# Designing a minibinder against YbeY

The starting design is an 89-residue minibinder modelled against endoribonuclease YbeY from Actinomycetota.

Target sequence: MNVFLADEQSSPVDVSEIIPLAEHVMRMEQLPEESEVAIVLIDNAEMARYNELYMGKEGPTDVLSFPIEDGRPGEPPQRDPEGPPVNLGDIFIAPDVVRANAERSGTDFQGELALMVVHGMLHLLGWDHQGDADAERMEARERDLLAVVGRTRP

Starting design: MSKELREILRKYYHDVMTIINEPVVDNQLLFNIIEEFIEVGIKALEEEGKPEKNIQFLKDTLAALRASGKDEKLMRKLYLDAFVVVFIN

Computed backbone of the complex, before any changes:
């Protein structure tokens, strides 16, 4: 499993948990060996630009996911033996948005950051929260994944 | 997104992320890989008949890359811009 972490923003963030958590999600979702994902930390200004380009929305958001594979829950992508490793795609996180959200909610920043990693990973895998039933299934899976690393869902 | 665009995103993502995670970043190699990604992306979007505004965005990004002086921070930003625009097509 190959998790690429790039910090493209200036606020201090404890990132020590990100790679192990993402690797854990990849194993639990039964991805092929040598599967790849990138997690990129960006500042609020850059997140706002990408949120407008991708979603047509003004301002920054906490996480954006850019899935390269056409995955579905429980149906992990298969590696082409003659092609490159499976690449799930990118997760962009704005830590300053996450920090502001945690402060408003009275929750722990590192716990919210862990949720953004898990949430973004599940979106790369084709999980969806548009309907109530889909949202409940995704939240239940998020709780299960976070629990294995000793966290609750904030 | 088409199979071709998906394969372009996979290949260049792997190559760029590998380079920027080296202890010493080879800025010439990074430039070459990002330039190739944008050129290949422009060609693919043109062949698939994608919106001219997105093709022009990539052309402007390519011009900015060529004017970057191979500054690593700027090249990383331009790569992300190009990645997102290829992705949304």
């Amino acid at each position: 499993m190959n998790v690429f972490l790039a910090d493209e923003q200036s606020s201090p963030v404890d990132v020590s948990e990100i790679i192990p958590l993402a690797e854990h999600v990849m194993r639990m979702e039964q991805l092929p060996e040598e599967s790849e994902v990138a997690i990129v930390l960006i500042d609020n200004a850059e997140m706002a630009r990408y949120n407008e380009l991708y979603m047509g929305k003004e301002g920054p958001t906490d996480v954006l996911s850019f899935p390269i594979e056409d995955g579905r829950p429980g149906e992990p992508p298969q590696r082409d033996p003659e092609g490159p490793p499976v690449n799930l795609g990118d997760i962009f996180i704005a830590p300053d948005v996450v920090r502001a959200n945690a402060e408003r909610s009275g929750t722990d920043f590192q716990g919210e950051l862990a949720l953004m990693v898990v949430h973004g990973m599940l979106h790369l895998l084709g999980w969806d929260h548009q309907g109530d039933a889909d949202a409940e299934r995704m939240e239940a899976r998020e709780r299960d994944l976070l629990a294995v690393v000793g966290r609750t869902r904030p | 997104m088409s199979k071709e665009l998906r394969e372009i995103l996979r290949k260049y993502y792997h190559d760029v992320m590998t380079i920027i995670n080296e202890p010493v970043v080879d800025n010439q190699l990074l430039f070459n890989i990002i330039e190739e990604f944008i050129e290949v992306g422009i060609k693919a979007l043109e062949e698939e008949g994608k919106p001219e505004k997105n093709i022009q965005f990539l052309k402007d990004t390519l011009a900015a890359l060529r004017a970057s002086g191979k500054d690593e921070k700027l090249m990383r930003k331009l790569y992300l811009d190009a990645f997102v625009v290829v992705f949304i097509n």

The binder rests on the target through helices 1 and 4. Below, binder residues go by position, while a letter with a number, such as I68, always names a target residue. Helix 1 runs from the loop holding I68, E69 and D70 across strand residues A38 and F4. Helix 4 lays nonpolar side chains against F66, F92, Y50 and Y54, with charged ones near E8, E46 and R49.

All structures and effects here come from comparing computer predictions, and none is measured. Each mutant is built on the baseline, meaning the best design so far, and judged against it.

## 1. Positions 7, 9 and 87

What follows from E to K at position 7, L to E at position 9 and F to Q at position 87? The glutamate has no steady contact, the leucine touches I68, and the phenylalanine lies against Y54, F66 and P67.

Predicted binding is much weaker. The glutamine keeps F66 and hydrogen-bonds to the P67 backbone, the lysine finds no partner, and the new glutamate only grazes I68. Placing a charge beside that nonpolar residue may be costly.

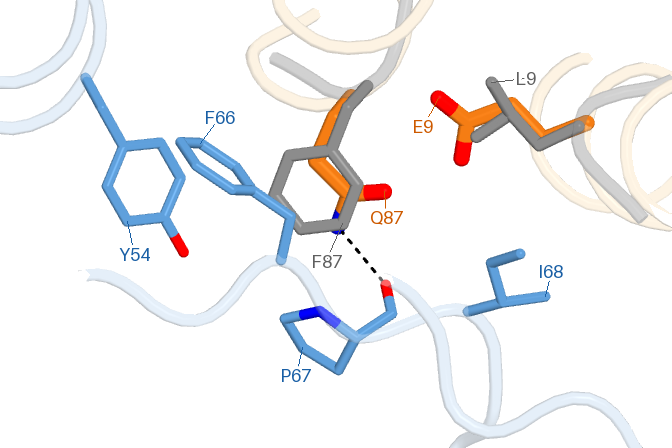
F to Q at position 87 and L to E at position 9 near Y54, F66, P67 and I68, with old side chains gray, new ones orange and target residues blue. Dashes in these pictures mark polar contacts in a single prediction; some don't hold up in repeat predictions, and the text doesn't count them.

## 2. Positions 77, 83 and 84

How does the binder fare with K to R at position 77, F to D at position 83 and V to D at position 84? The lysine sits near R49, the phenylalanine meets F66, I68 and D90, and the valine contacts Y50, L53, F66 and F92.

It is a far poorer predicted binder, and the model cannot place it reliably. Burying two carboxylates against a largely nonpolar surface is the likely problem.

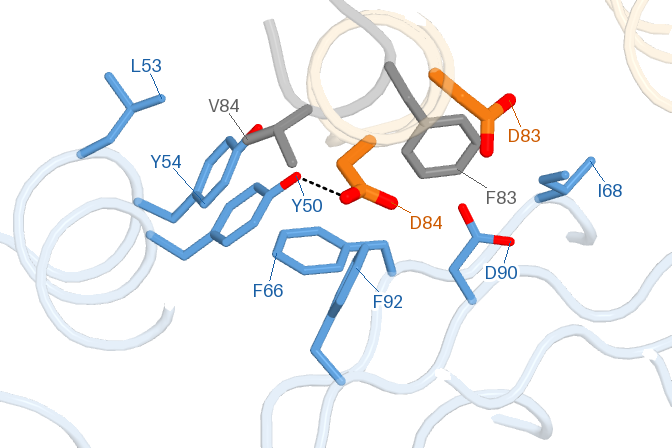
V to D at position 84 and F to D at position 83, with Y50, F66, I68 and F92.

## 3. Positions 7, 81 and 87

What about E to L at position 7, D to E at position 81 and F to Y at position 87? Position 7 has no regular partner. The aspartate, close to E46, forms a salt bridge with R49 and a hydrogen bond with Y50, while the phenylalanine covers Y54, F66 and P67.

This mutant is predicted to bind worse. The leucine brushes D80, the new glutamate keeps the salt bridge, and the tyrosine adds I68 and a hydrogen bond to the P67 backbone. Positions 83 and 84 lose F66 and L53 respectively, so disturbed packing nearby may outweigh the gains.

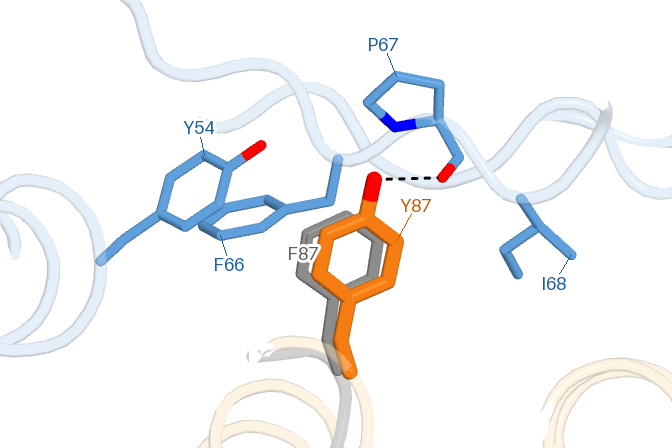
F to Y at position 87, with Y54, F66, P67 and I68.

## 4. Positions 81 and 83

What is the effect of D to Q at position 81 and F to L at position 83? The aspartate pairs with R49 and Y50, and the ring rests on F66, I68 and D90.

Predicted binding is weaker. The glutamine hydrogen-bonds to E46 instead, while the leucine only just reaches D90. The smaller side chain at position 83 probably leaves nonpolar surface uncovered.

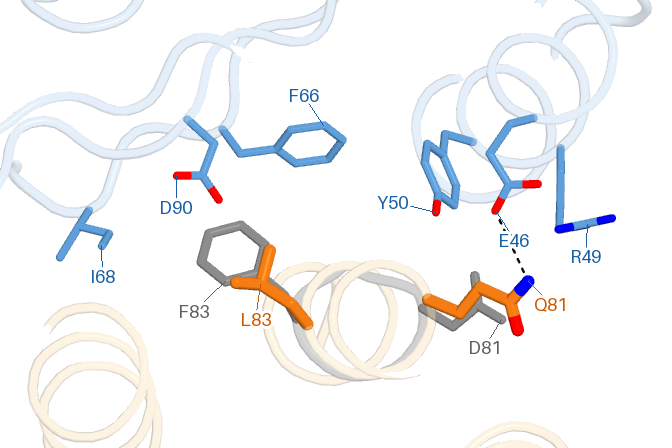
D to Q at position 81 and F to L at position 83, with E46, R49, F66 and D90.

## 5. Positions 17 and 88

Where do M to V at position 17 and I to E at position 88 lead? The methionine lies on F4 and A38, and the isoleucine on Y54.

The mutant is predicted to bind much worse, with no dependable bound arrangement to inspect. Valine's shorter reach, a charge against Y54, or both could be responsible.

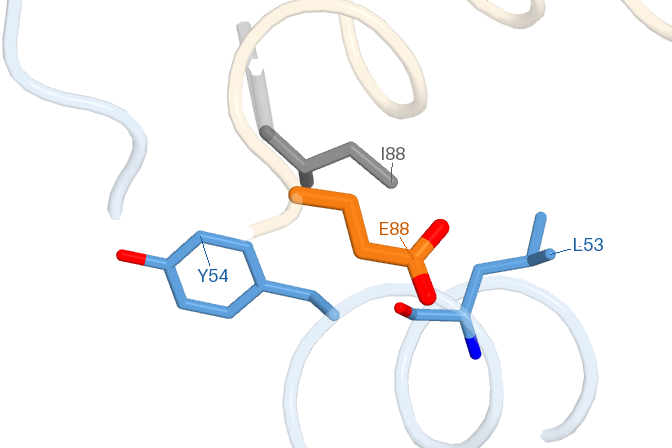
I to E at position 88, with L53 and Y54.

## 6. Positions 9, 10 and 83

What comes of L to F at position 9, R to F at position 10 and F to M at position 83? The leucine touches I68, the arginine pairs with E69, and the phenylalanine contacts F66, I68 and D90.

The result is a poorer predicted binder. Position 9 loses steady contact, position 10 trades its salt bridge for packing on P84 and N87, and the methionine settles on F92. Losing contacts with I68 from both helices may explain the decline.

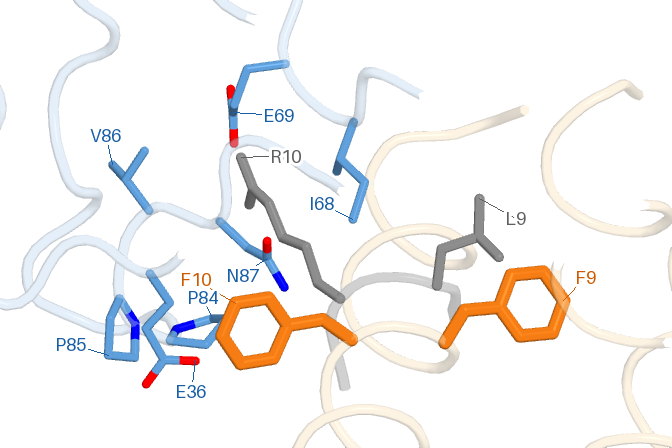
R to F at position 10 and L to F at position 9, with I68, E69, P84 and N87.

## 7. Positions 13, 21 and 80

What happens with Y to D at position 13, N to Q at position 21 and L to F at position 80? The tyrosine hydrogen-bonds to the A38 backbone and touches A38, N87 and D90. The asparagine meets F4, and the leucine F92.

Predicted binding is much stronger, and all three substitutions enter the baseline. The aspartate hydrogen-bonds to N87, though it sits near the like charge of D90. The glutamine keeps F4 and adds a hydrogen bond to the L5 backbone, while the phenylalanine spans E8, V40 and F92. Longer reach at positions 21 and 80 plausibly helps, but the contributions cannot be separated.

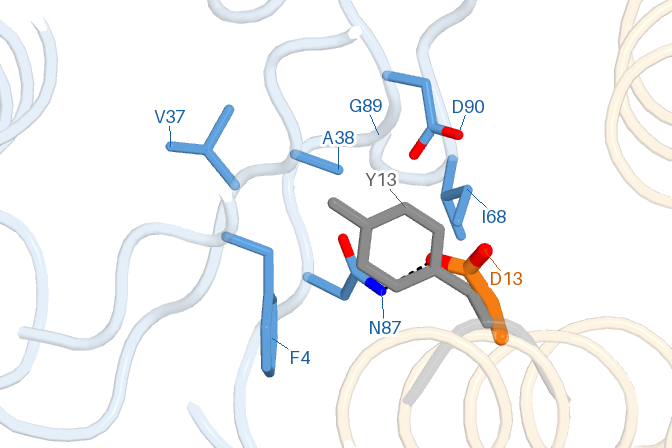
Y to D at position 13, with A38, N87 and D90.

## 8. Positions 13, 81 and 84

How do D to N at position 13, D to Y at position 81 and V to W at position 84 play out? The first aspartate bonds to N87, the second to R49 and Y50, and the valine nestles among Y50, F66 and F92.

This is a much poorer predicted binder. The asparagine hydrogen-bonds to D90, and the tyrosine bonds to E46 but gives up the salt bridge. The tryptophan reaches Y54 and loses F92, suggesting it is too bulky for the valine's site.

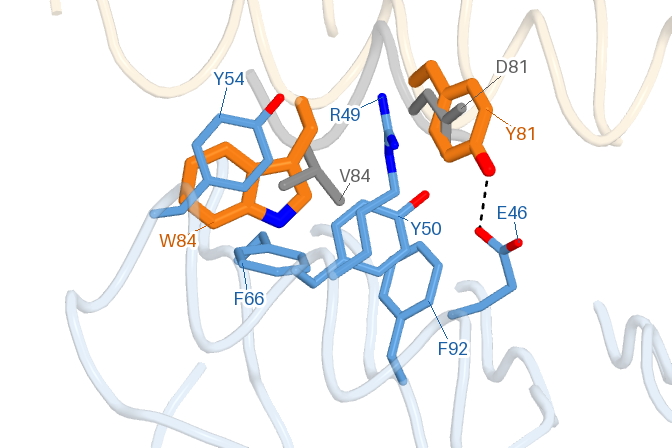
D to Y at position 81 and V to W at position 84, with R49, Y50, Y54, F66 and F92.

## 9. Positions 10 and 81

What do R to Q at position 10 and D to Q at position 81 do? The old residues form salt bridges with E69 and R49, respectively.

Predicted binding is about the same, and the baseline stays. The glutamines hydrogen-bond to the P85 backbone and to E46, apparently making up for the lost charge pairs. This also points toward position 83 as the trouble in mutant 4.

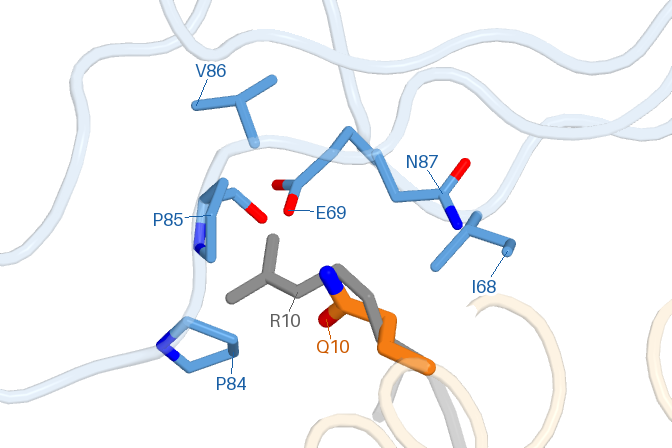
R to Q at position 10, with I68, E69, P85 and N87.

## 10. Positions 7, 81 and 88

What results from E to V at position 7, D to Y at position 81 and I to S at position 88? The glutamate touches P84 near D80, the aspartate engages R49 and Y50, and the isoleucine covers L53 and Y54.

The mutant is predicted to bind worse. The valine keeps P84 and the tyrosine lies along E46, R49 and Y50, but the serine scarcely reaches Y54. Lost nonpolar packing is a likely cause, though the tyrosine may contribute.

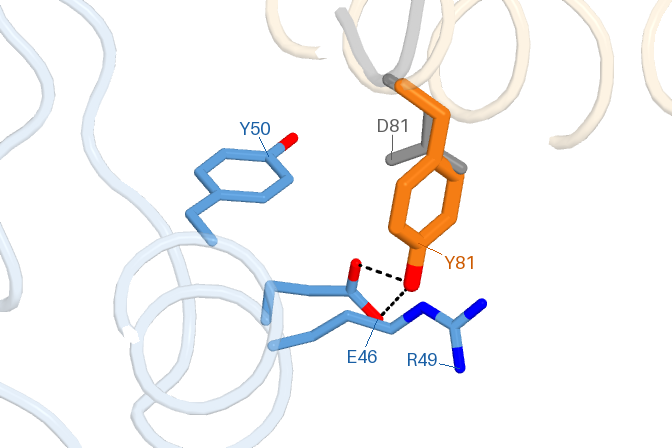
D to Y at position 81, with E46, R49 and Y50.

## 11. Positions 7 and 77

How does the binder respond to E to D at position 7 and K to R at position 77? The glutamate lies by P84 and D80, and the lysine near R49.

Predicted binding is essentially unchanged, so neither is kept. The aspartate has the same neighbours, and the arginine skims E46, R49 and Y50. Its apparent harmlessness here implicates the two aspartates in mutant 2.

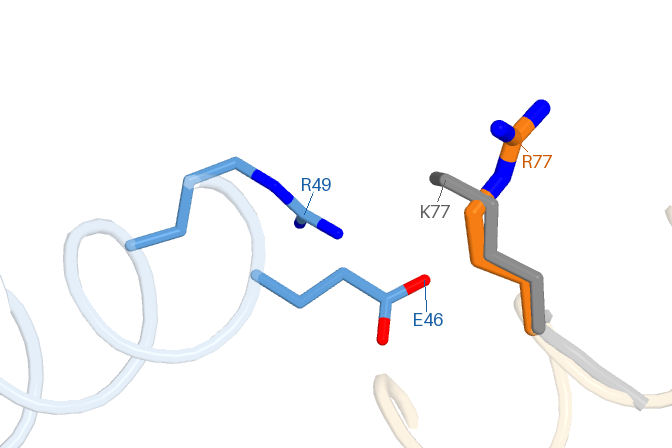
K to R at position 77, with E46 and R49.

## 12. Positions 80 and 88

What about F to L at position 80 and I to A at position 88? The phenylalanine spans E8, V40 and F92, and the isoleucine contacts L53 and Y54.

Predicted binding is weaker. The leucine touches V40, Y50 and F92 but not E8, and the alanine retains only Y54. Both side chains are smaller and probably fill the interface less well.

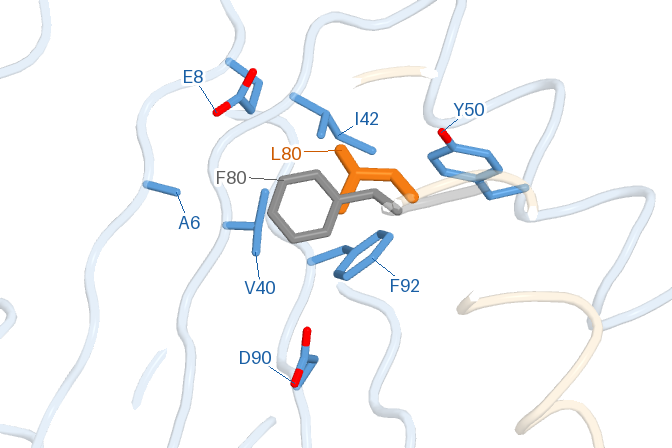
F to L at position 80, with E8, V40, Y50 and F92.

## 13. Positions 17 and 87

What follows from M to H at position 17 and F to N at position 87? The methionine rests on F4 and A38, and in this baseline the phenylalanine touches I68.

The mutant is predicted to bind much better and becomes the baseline. The histidine keeps both contacts and hydrogen-bonds to D90, while the asparagine meets F66 and hydrogen-bonds to the P67 backbone. Each combines packing with a polar bond, which may explain the gain. Glutamine at position 87 makes the same contacts in mutant 1, so they alone do not ensure improvement.

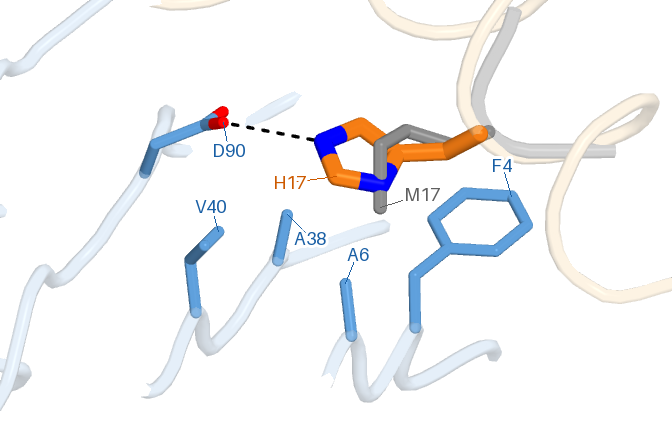
M to H at position 17, with F4, A38 and D90.

## 14. Positions 9, 10 and 77

What comes of L to Y at position 9, R to L at position 10 and K to D at position 77? The leucine touches I68, the arginine E69 and P84, and the lysine E46.

This is a poorer predicted binder. Both new helix 1 residues contact I68, but position 6 loses its bonds to the I68 backbone and D70 and pairs with E69. The aspartate sits near E8 and E46, where repulsion probably adds to the cost.

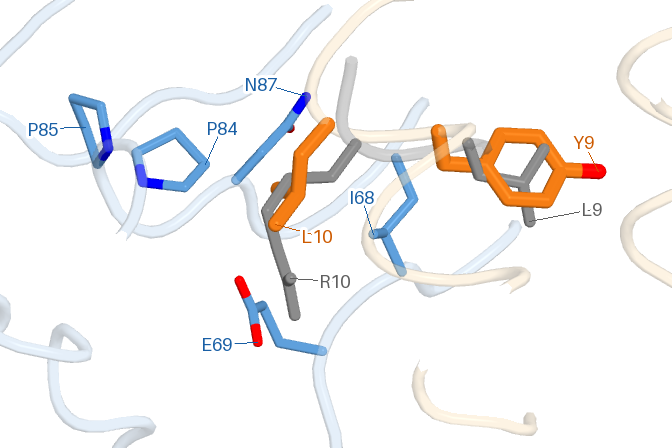
R to L at position 10 and L to Y at position 9, with I68, E69, P84 and N87.

## 15. Positions 6, 13 and 18

How does the binder fare with R to F at position 6, D to R at position 13 and T to D at position 18? The arginine contacts I68, bonds to its backbone and pairs with D70. The aspartate lies by I68 and D90, and the threonine grazes F4.

Predicted binding is far weaker. Position 13 gains a salt bridge with D90, and position 18 has no steady contact. The phenylalanine lies on I68 and E69 without either of the old polar bonds, a plausible source of the loss.

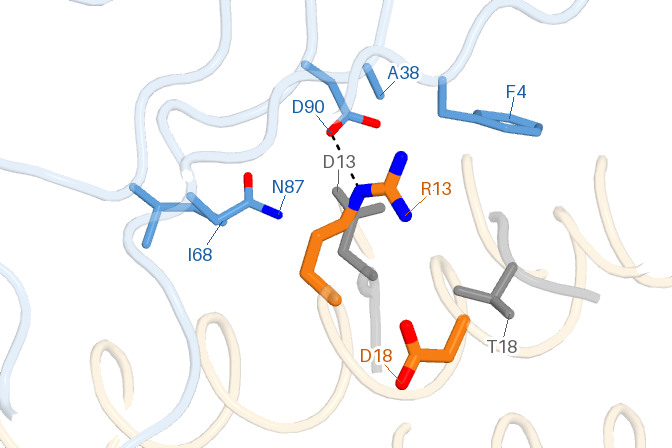
D to R at position 13 and T to D at position 18, with F4, I68, N87 and D90.

## 16. Positions 9 and 20

What is the effect of L to I at position 9 and I to V at position 20? The leucine touches I68, and the isoleucine brushes A6.

The mutant is predicted to bind worse. Position 9 still meets I68, and the valine loses only a marginal contact, so the contacts offer no clear explanation.

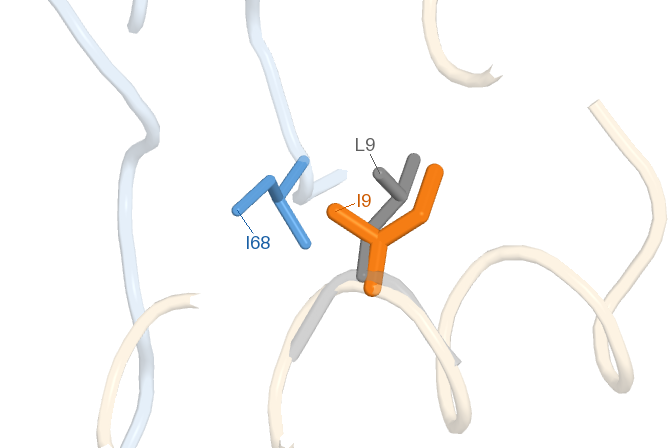
L to I at position 9, with I68.

## 17. Positions 6, 10 and 81

Where do R to Y at position 6, R to K at position 10 and D to S at position 81 lead? The old residues form salt bridges with D70, E69 and R49, respectively.

The result is a far poorer predicted binder. The lysine keeps E69, the tyrosine holds I68 but loses D70, and the serine hydrogen-bonds to R49 but loses Y50. Position 87 also loses its bond to P67. As in mutant 15, removing the arginine at position 6 is a suspect.

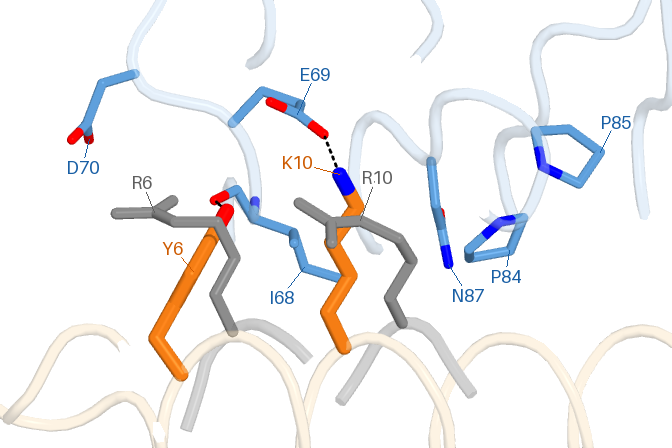
R to K at position 10 and R to Y at position 6, with I68, E69 and D70.

## 18. Positions 23 and 81

What happens with P to E at position 23 and D to E at position 81? The proline, in a loop, has no steady contact, and the aspartate bonds to R49 and Y50.

Predicted binding hardly changes, and the baseline stands. Position 23 still has no partner. Position 81 loses its hydrogen bonds to Y50 but keeps the salt bridge, which seems sufficient here.

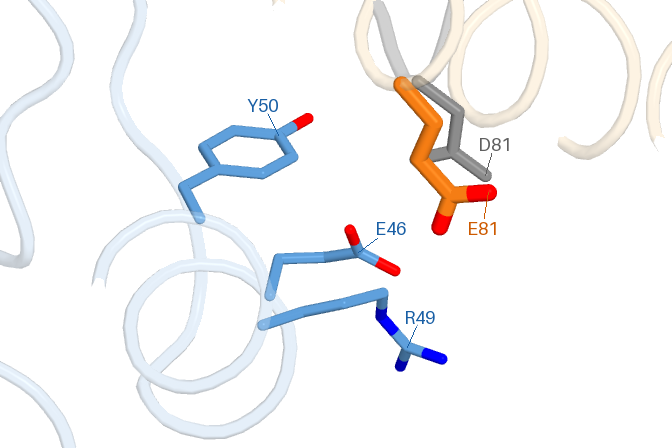
D to E at position 81, with E46, R49 and Y50.

## The final design

The best design is mutant 13, which has a confidently modelled interface and is predicted to bind far better than the start. It carries Y to D at position 13, M to H at position 17, N to Q at position 21, L to F at position 80 and F to N at position 87.

Final sequence: MSKELREILRKYDHDVHTIIQEPVVDNQLLFNIIEEFIEVGIKALEEEGKPEKNIQFLKDTLAALRASGKDEKLMRKLYFDAFVVVNIN

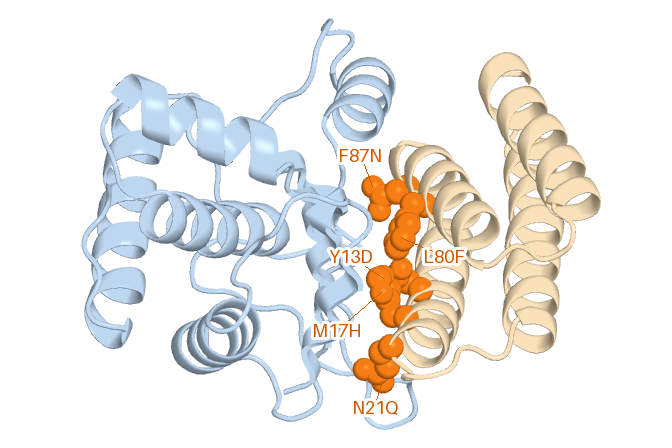
The final complex, with the target pale blue, the binder pale orange and side chains that differ from the start as orange spheres.

## What this target wants

Because substitutions come in groups, preferences at single positions are inferences. On helix 4, the predictions favor a nonpolar core: phenylalanine at positions 80 and 83 against V40, F92, F66 and I68, compact valine at position 84, and isoleucine at position 88 against Y54. Beside it, they favor asparagine at position 87, bonded to the P67 backbone. Position 81 accepts aspartate, glutamate or glutamine.

On helix 1, they favor arginine at position 6 for D70 and the I68 backbone, leucine at position 9 against I68, and histidine at position 17 between F4, A38 and D90. Aspartate at position 13 and glutamine at position 21 belong to a favored combination, and position 10 accepts arginine or glutamine.

The predictions argue against charges at positions 9, 83, 84 and 88, smaller side chains at 80, 83 and 88, tryptophan at 84, aromatic rings at 6, and an acid at 77 near E8 and E46.